The target is a bacterial glutaredoxin: MPETADTKVIVYTTPTCPDCRALKAWLDARGVPFEERDLSDQTVMEEAKARTGVRVAPITLVGEKVFYGTFPSQKPGLAEALGLSKAA

The starting binder is a nanobody, numbered sequentially along its chain: QVQLQESGGGLVQAGGSLRLSCAASGTILRINLMGWYRQAPGKEREFVATIEWSGSTVYADSVKGRFTISRDNAKNTVYLQMNSLKPEDTAVYYCAVLVEGGFLERYWGQGTQVTVSS

The two are predicted to dock like this:
């Protein structure tokens, strides 16, 4: 069972986003459960704006932390926040 | 380290007004987003309103036209002007901020009670 069972992870994506696909594949490969929300839906876009002030996918929420930007730029911080770094 | 200090809650009659304030202090270069959330007994915490550094706002449908969020960037303070209050607005109101620093990190206030009597 993945160690992320107690950590809520939400990923805001768009249908035509290569970084989003890479991020989701990375989470799946590590058994990290997450809820995906589609920014092409206007209600979801307003939600992301209200929660984060960020409007460009991918946006990853891990508890009280908000990661944004390209997947490679998010990856080191996500690994630490999810306990996937060797320091965990 | 960031501390949030909320004020302005209390008891008010339906139709009345209250103004909430929340001041952020500590080592802060920029607060990307400031906002208000609320939680009534037995319910999940729900979004009320947020305001970006630029002044751009989002409101929950249930408060639109009655509540106004504003911020003073020089004082790192967010306000919520609540007009035309209804009993269903009764809740603990929480201030929250997203602080810039590699990624955005959310900090929460302790909450202030707002009670609207019928």
């Amino acid at each position: 069972m993945p160690e992320t069972a107690d950590t809520k992870v939400i990923v805001y994506t768009t249908p035509t986003c290569p970084d989003c696909r890479a991020l989701k594949a990375w989470l799946d490969a590590r058994g990290v459960p997450f809820e995906e929300r589609d920014l092409s839906d206007q209600t979801v876009m307003e939600e992301a704006k209200a929660r984060t002030g960020v409007r460009v996918a991918p946006i990853t929420l891990v508890g009280e932390k908000v990661f944004y930007g390209t997947f490679p730029s998010q990856k080191p911080g996500l690994a630490e926040a999810l306990g996937l770094s060797k320091a965990a | 380290q960031v501390q949030l200090q909320e004020s302005g809650g209390g008891l008010v009659q339906a139709g009345g007004s209250l103004r909430l304030s929340c001041a952020a202090s500590g080592t802060i270069l920029r607060i990307n987003l400031m906002g208000w959330y609320r939680q009534a007994p037995g319910k999940e915490r729900e979004f009320v309103a947020t305001i970006e550094w630029s002044g751009s706002t989002v409101y929950a449908d249930s408060v639109k036209g009655r509540f106004t969020i504003s911020r003073d960037n020089a004082k790192n303070t967010v306000y919520l002007q609540m007009n035309s209050l209804k009993p269903e607005d009764t809740a603990v109101y929480y201030c929250a901020v997203l602080v810039e620093g590699g990624f955005l990190e959310r900090y929460w206030g302790q909450g202030t009670q707002v009670t609207v009597s019928s």

All structures and outcomes here are model predictions, and experiments might show something different.

I only have budget for variants that improve binding. Does F103Q qualify?

Prediction: It doesn't; binding goes down. Phe103, in the binder's CDR3, rests against Lys65 and Phe67 on a target strand. Glutamine keeps only the Phe67 contact, suggesting that a broad ring covers this patch better than a slim polar chain. The starting design remains the baseline.

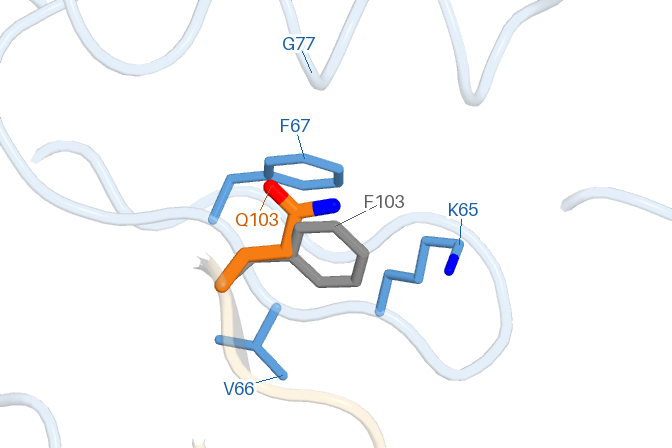
F103Q near target Lys65, Val66 and Phe67, with the old side chain gray, the new one orange and target residues blue. Here and below, any dashes link polar atoms that lie close in one sampled model; a bond that most other predictions lack is treated as absent in the text.

Does R106H strengthen the nanobody's binding to the target?

Prediction: No, binding gets much weaker. Arg106 in CDR3 lies against target Glu64, forming both a salt bridge and a backbone hydrogen bond with it, and also bonds to the backbone of target Arg51. With histidine, no reliable complex emerges. Shorter and mostly uncharged, it probably cannot link both residues. Arg106 stays.

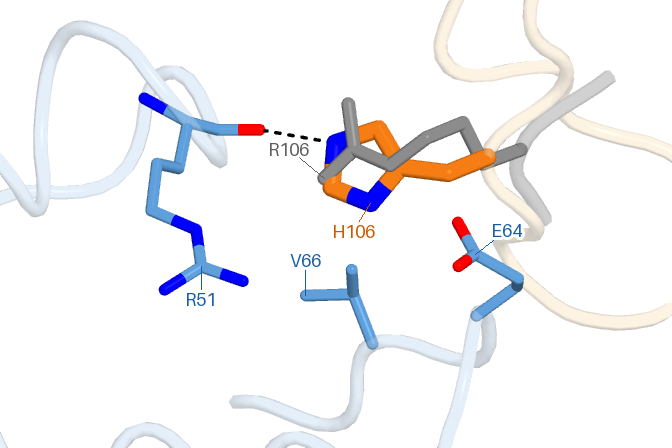
R106H with target Arg51, Glu64 and Val66.

Summarise the binding consequence of the N32H variant.

Prediction: Enhanced binding. Asn32 in CDR1 only grazes target Thr52 and Gly53, where a helix gives way to a loop. Histidine hydrogen-bonds to the backbone of both and settles against Gly53. Glycine leaves the backbone accessible, which likely suits a flat ring with polar nitrogens. This variant becomes the baseline.

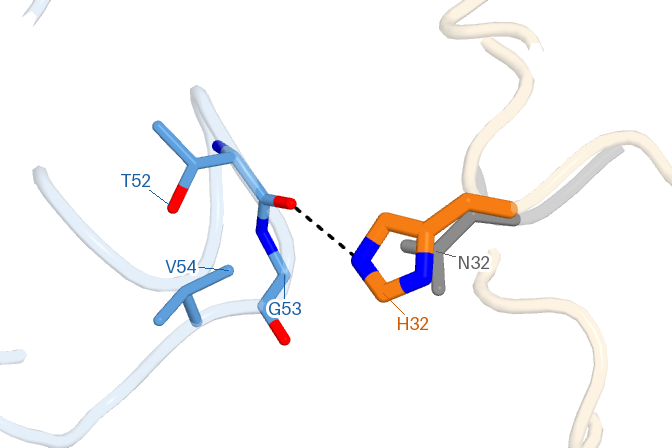
N32H with target Thr52, Gly53 and Val54.

On a budget reserved for better binders, does L104E qualify?

Prediction: It doesn't; binding drops sharply. Leu104 in CDR3 pairs its backbone with target Val66, while its side chain nestles against Val66 and Tyr68. The glutamate variant cannot be placed on the target with confidence, plausibly because burying a charge on this hydrophobic patch is costly. The baseline keeps leucine.

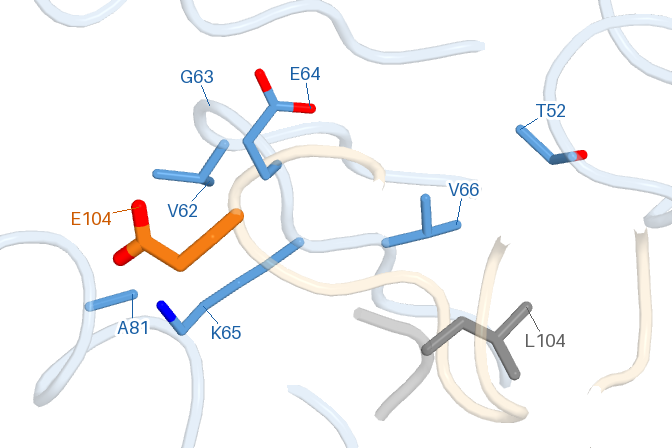
L104E laid onto the earlier design's pose, with target residues including Thr52, Glu64, Lys65 and Val66.

Does F103Y strengthen binding?

Prediction: Yes, it strengthens binding. Tyrosine preserves the ring's contacts with target Lys65 and Phe67, and the binder's Glu105 now leans against Lys65 as well. The added hydroxyl makes no identified hydrogen bond, so the contacts explain the gain only in part. Tyr103 joins His32 in the baseline.

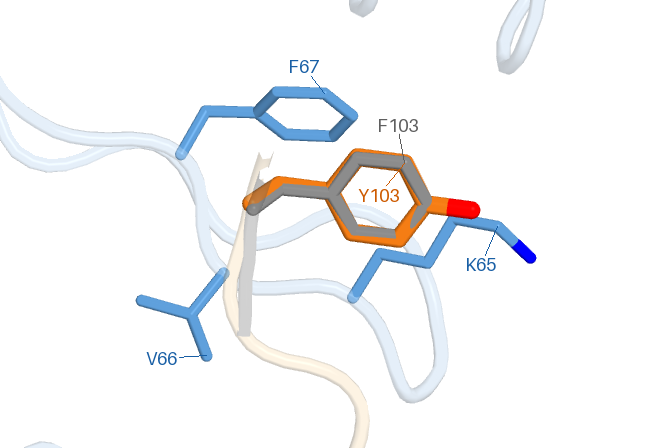
F103Y with target Lys65, Val66 and Phe67.

What is the binding consequence of combining T50I, S56H and L104F?

Prediction: Greatly reduced binding. In CDR2, Ile50 touches target Ala50 but lacks threonine's hydrogen bond to its backbone, and His56 loses serine's bond to target Lys49. Phe104 keeps leucine's contacts and adds target Val54. Elsewhere, binder His32 and Glu52 loosen their hold on Gly53, and binder Val58 leaves Lys49. The extra bulk may shift the binder, but no single replacement can be blamed, and none is kept.

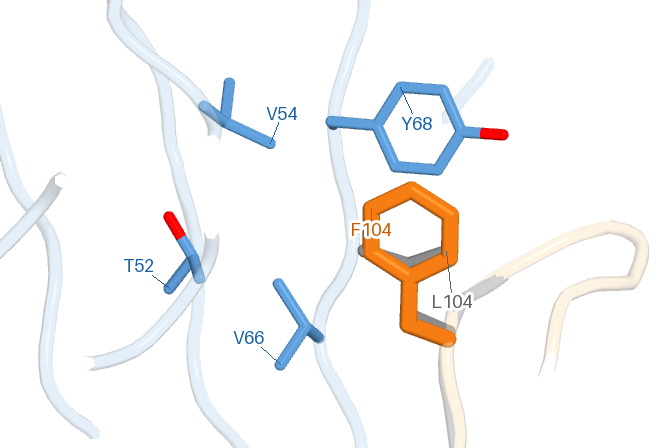
L104F with target Thr52, Val54, Val66 and Tyr68.

I can only pay for gains in binding. Does T50S qualify?

Prediction: It doesn't; binding is flat. Serine makes the same hydrogen bond as threonine to the backbone of target Ala50, and binder Leu33 picks up a contact with target Arg51. Threonine's methyl group therefore seems dispensable. The baseline retains Thr50.

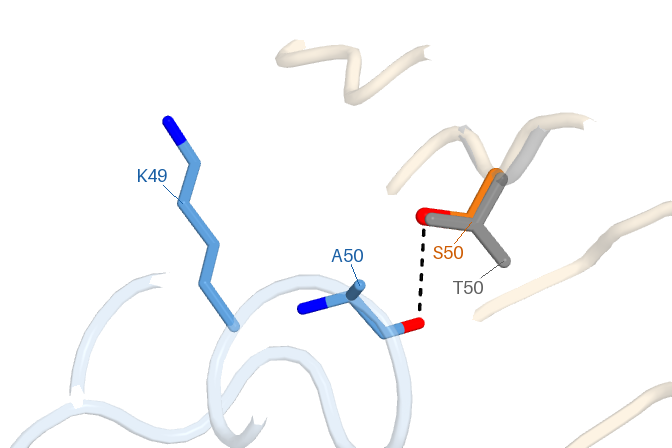
T50S with target Lys49 and Ala50.

Do S56G, V58Y and E105R together strengthen binding?

Prediction: No, binding stays about the same. Gly56 gives up the hydrogen bond to target Lys49. Tyr58 in CDR2 covers target Lys49 and Ala50 as valine does, and reaches far enough to hydrogen-bond with target Arg55. Arg105 trades glutamate's salt bridge to target Lys65 for contact with Glu64, and binder Leu33 again touches Arg51. Gains and losses may cancel. The baseline is unchanged.

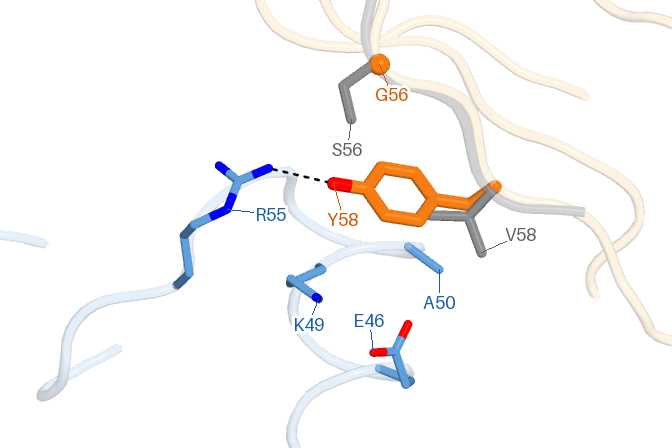
V58Y and S56G with target Glu46, Lys49, Ala50 and Arg55.

Summarise the binding consequence of L33M with V58L and Y103W.

Prediction: Essentially unaltered binding. Met33 in CDR1 adds target Arg51 to leucine's Thr52 contact, Leu58 matches valine's contacts, and the larger Trp103 extends beyond Lys65 and Phe67 to target Gly77. However, binder Thr50 and Ser56 lose their hydrogen bonds, and His32 no longer lies against Gly53. The wider coverage may merely offset those losses. These replacements are not carried forward.

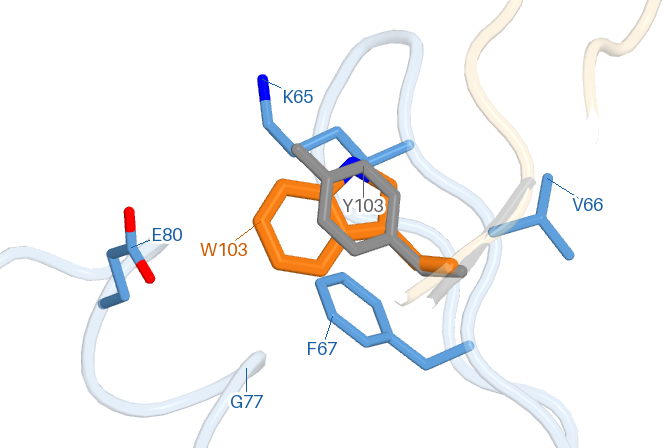
Y103W with target Lys65, Phe67, Gly77 and Glu80.

If only improved binding earns a place in my budget, does H32Q qualify?

Prediction: It doesn't; binding goes down. Like the original asparagine, glutamine only brushes target Thr52 and Gly53, and histidine's hydrogen bonds to their backbone disappear. Binder Leu33 gains contact with Arg51, evidently without compensating. Polarity alone seems insufficient here, and His32 stays.

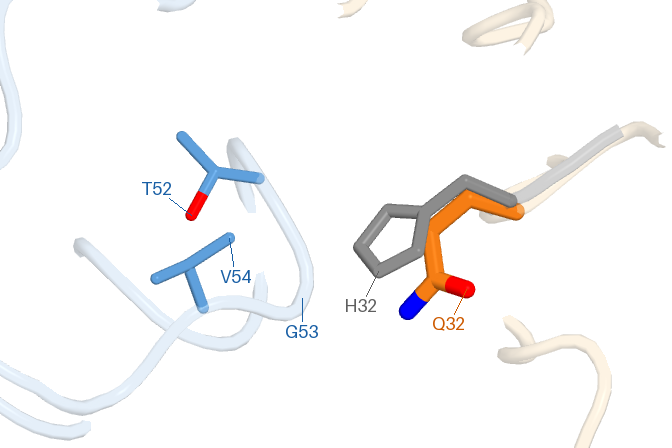
H32Q with target Thr52, Gly53 and Val54.

Does H32F strengthen binding?

Prediction: No, binding gets weaker. Phenylalanine lies against target Gly53 and Val54, but its ring cannot form histidine's hydrogen bonds. Binder Ser56 also loses its bond to Lys49. Taken with the two amides, this suggests that position 32 benefits from ring shape and hydrogen bonding together. The baseline holds.

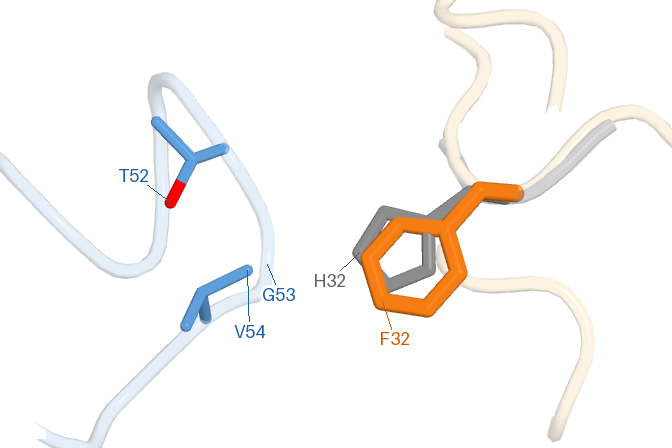
H32F with target Thr52, Gly53 and Val54.

How would you summarise the effect of L33F on binding?

Prediction: Greatly reduced binding. Binder Leu33 sits against Thr52 at the end of the target helix, and phenylalanine leaves the model without a dependable binding arrangement. A rigid ring may not fit a space that accepts leucine or, in a combined variant, flexible methionine. Leu33 is retained.

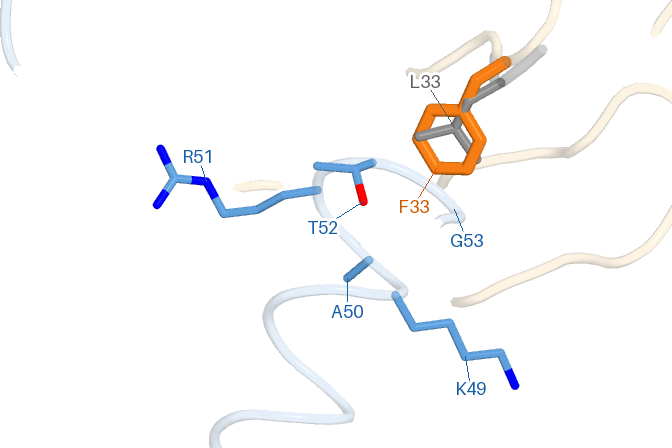
L33F with target Ala50, Arg51, Thr52 and Gly53.

My budget covers only stronger binders. Does the combination of L29R, V58Y and E105Q qualify?

Prediction: It qualifies; binding goes up. Position 29 in CDR1 has no lasting target contact as either leucine or arginine. Tyr58 again adds a hydrogen bond to target Arg55, while Gln105 exchanges the Lys65 salt bridge for a hydrogen bond to the backbone of target Glu64. Binder Leu33 and Phe47 gain contact with Arg51, although Ser56 lets go of Lys49. Tyr58 also appears in an earlier combination with no net effect, and nothing isolates the source of this gain. All three enter the baseline.

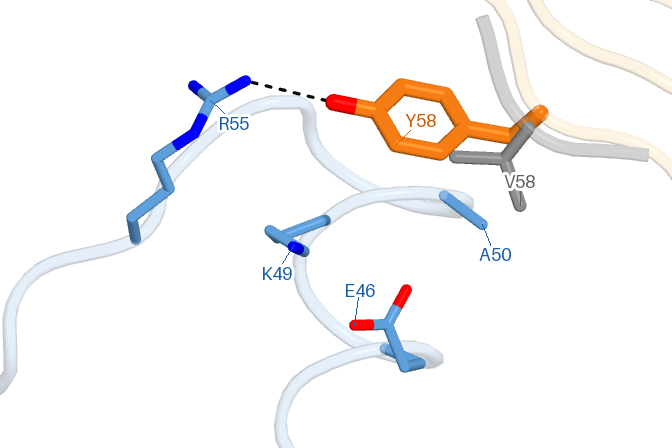
V58Y with target Glu46, Lys49, Ala50 and Arg55.

Do Y103F, L104I and R106H together strengthen binding?

Prediction: No, binding gets much weaker. The baseline's three CDR3 residues grip the target from Glu64 to Tyr68, whereas this variant yields no trustworthy complex. R106H alone has the same effect, making it the likeliest cause, and Y103F undoes an earlier gain. The effect of isoleucine's different branching cannot be separated out. All three are dropped.

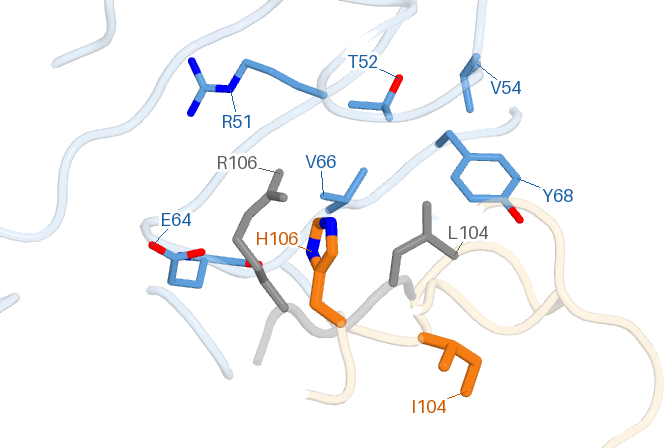
L104I and R106H with target Arg51, Glu64, Val66 and Tyr68.

Summarise the binding consequence of Y103V with Q105N and R106K.

Prediction: Greatly reduced binding. The smaller Val103 still touches target Lys65 and Phe67, and Asn105 bonds to Lys65 instead of the Glu64 backbone. Lys106 still lies against Glu64 and pairs with its backbone, but loses the salt bridge and the bond to target Arg51, whose positive charge now sits close to its own. Binder Phe47 also leaves Arg51. Arginine's forked, hydrogen-bonding tip may matter beyond its charge, though three simultaneous replacements leave that uncertain. The baseline stands.

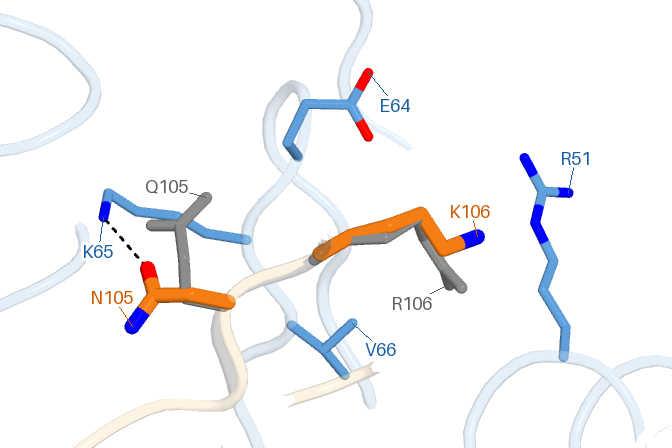
R106K and Q105N with target Arg51, Glu64, Lys65 and Val66.

With budget only for improvements in binding, does L33H qualify?

Prediction: It doesn't; binding falls steeply. Histidine keeps the contact with target Thr52 and adds a hydrogen bond to the backbone of target Ala50, but loses Arg51. The binder also sheds the bond from His32 to Gly53 and the contacts of Phe47 with Arg51 and Leu98 with Val66. As with phenylalanine, a ring here probably disturbs the surrounding fit. Leu33 stays.

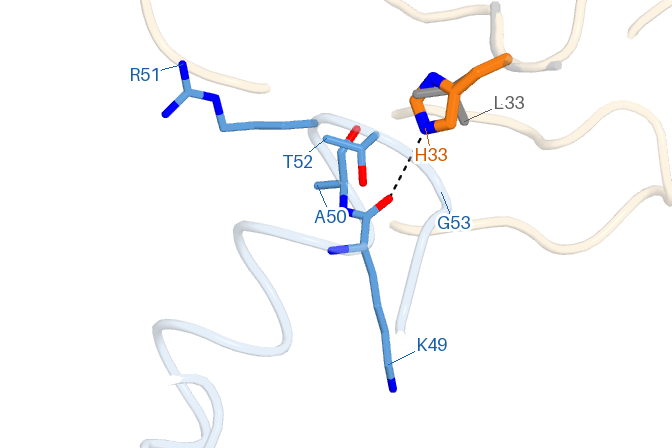
L33H with target Ala50, Arg51, Thr52 and Gly53.

The best design overall carries L29R, N32H, V58Y, F103Y and E105Q. It has a confidently modelled interface and is predicted to bind far better than the start.

Its sequence is: QVQLQESGGGLVQAGGSLRLSCAASGTIRRIHLMGWYRQAPGKEREFVATIEWSGSTYYADSVKGRFTISRDNAKNTVYLQMNSLKPEDTAVYYCAVLVEGGYLQRYWGQGTQVTVSS

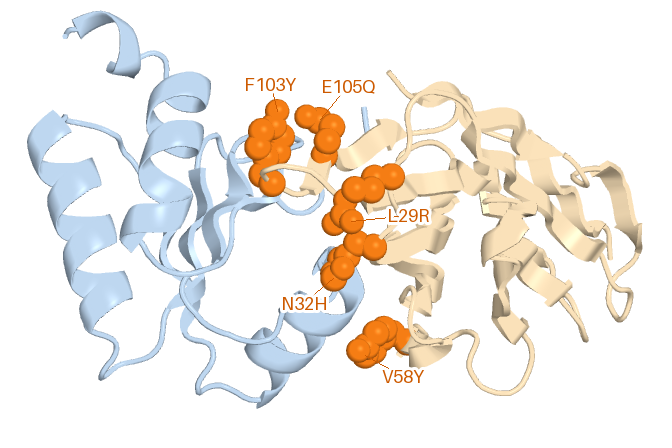
The final complex, with the target pale blue, the binder pale orange and side chains that differ from the start as orange spheres.

The predictions favor a binder that holds two neighbouring stretches of this target. Along target Glu64 to Tyr68, they favor arginine at binder position 106 to link Glu64 with Arg51, leucine at 104 against Val66 and Tyr68, and an aromatic residue at 103, with tyrosine the best supported. Binder Leu98 and Trp108 add contacts with Val66 and Glu64, respectively.

Along target Lys49 to Arg55, they favor histidine at binder position 32 to bond with the backbone, a nonpolar side chain without a ring at 33, and threonine or serine at 50. Binder Glu52 supplies a salt bridge to Arg55. Tyr58, Gln105 and Arg29 are supported only as a set, while Ser56's hydrogen bond appears expendable. The predictions argue against rings at 33, amides or phenylalanine at 32, glutamine at 103, negative charge at 104 and giving up arginine at 106.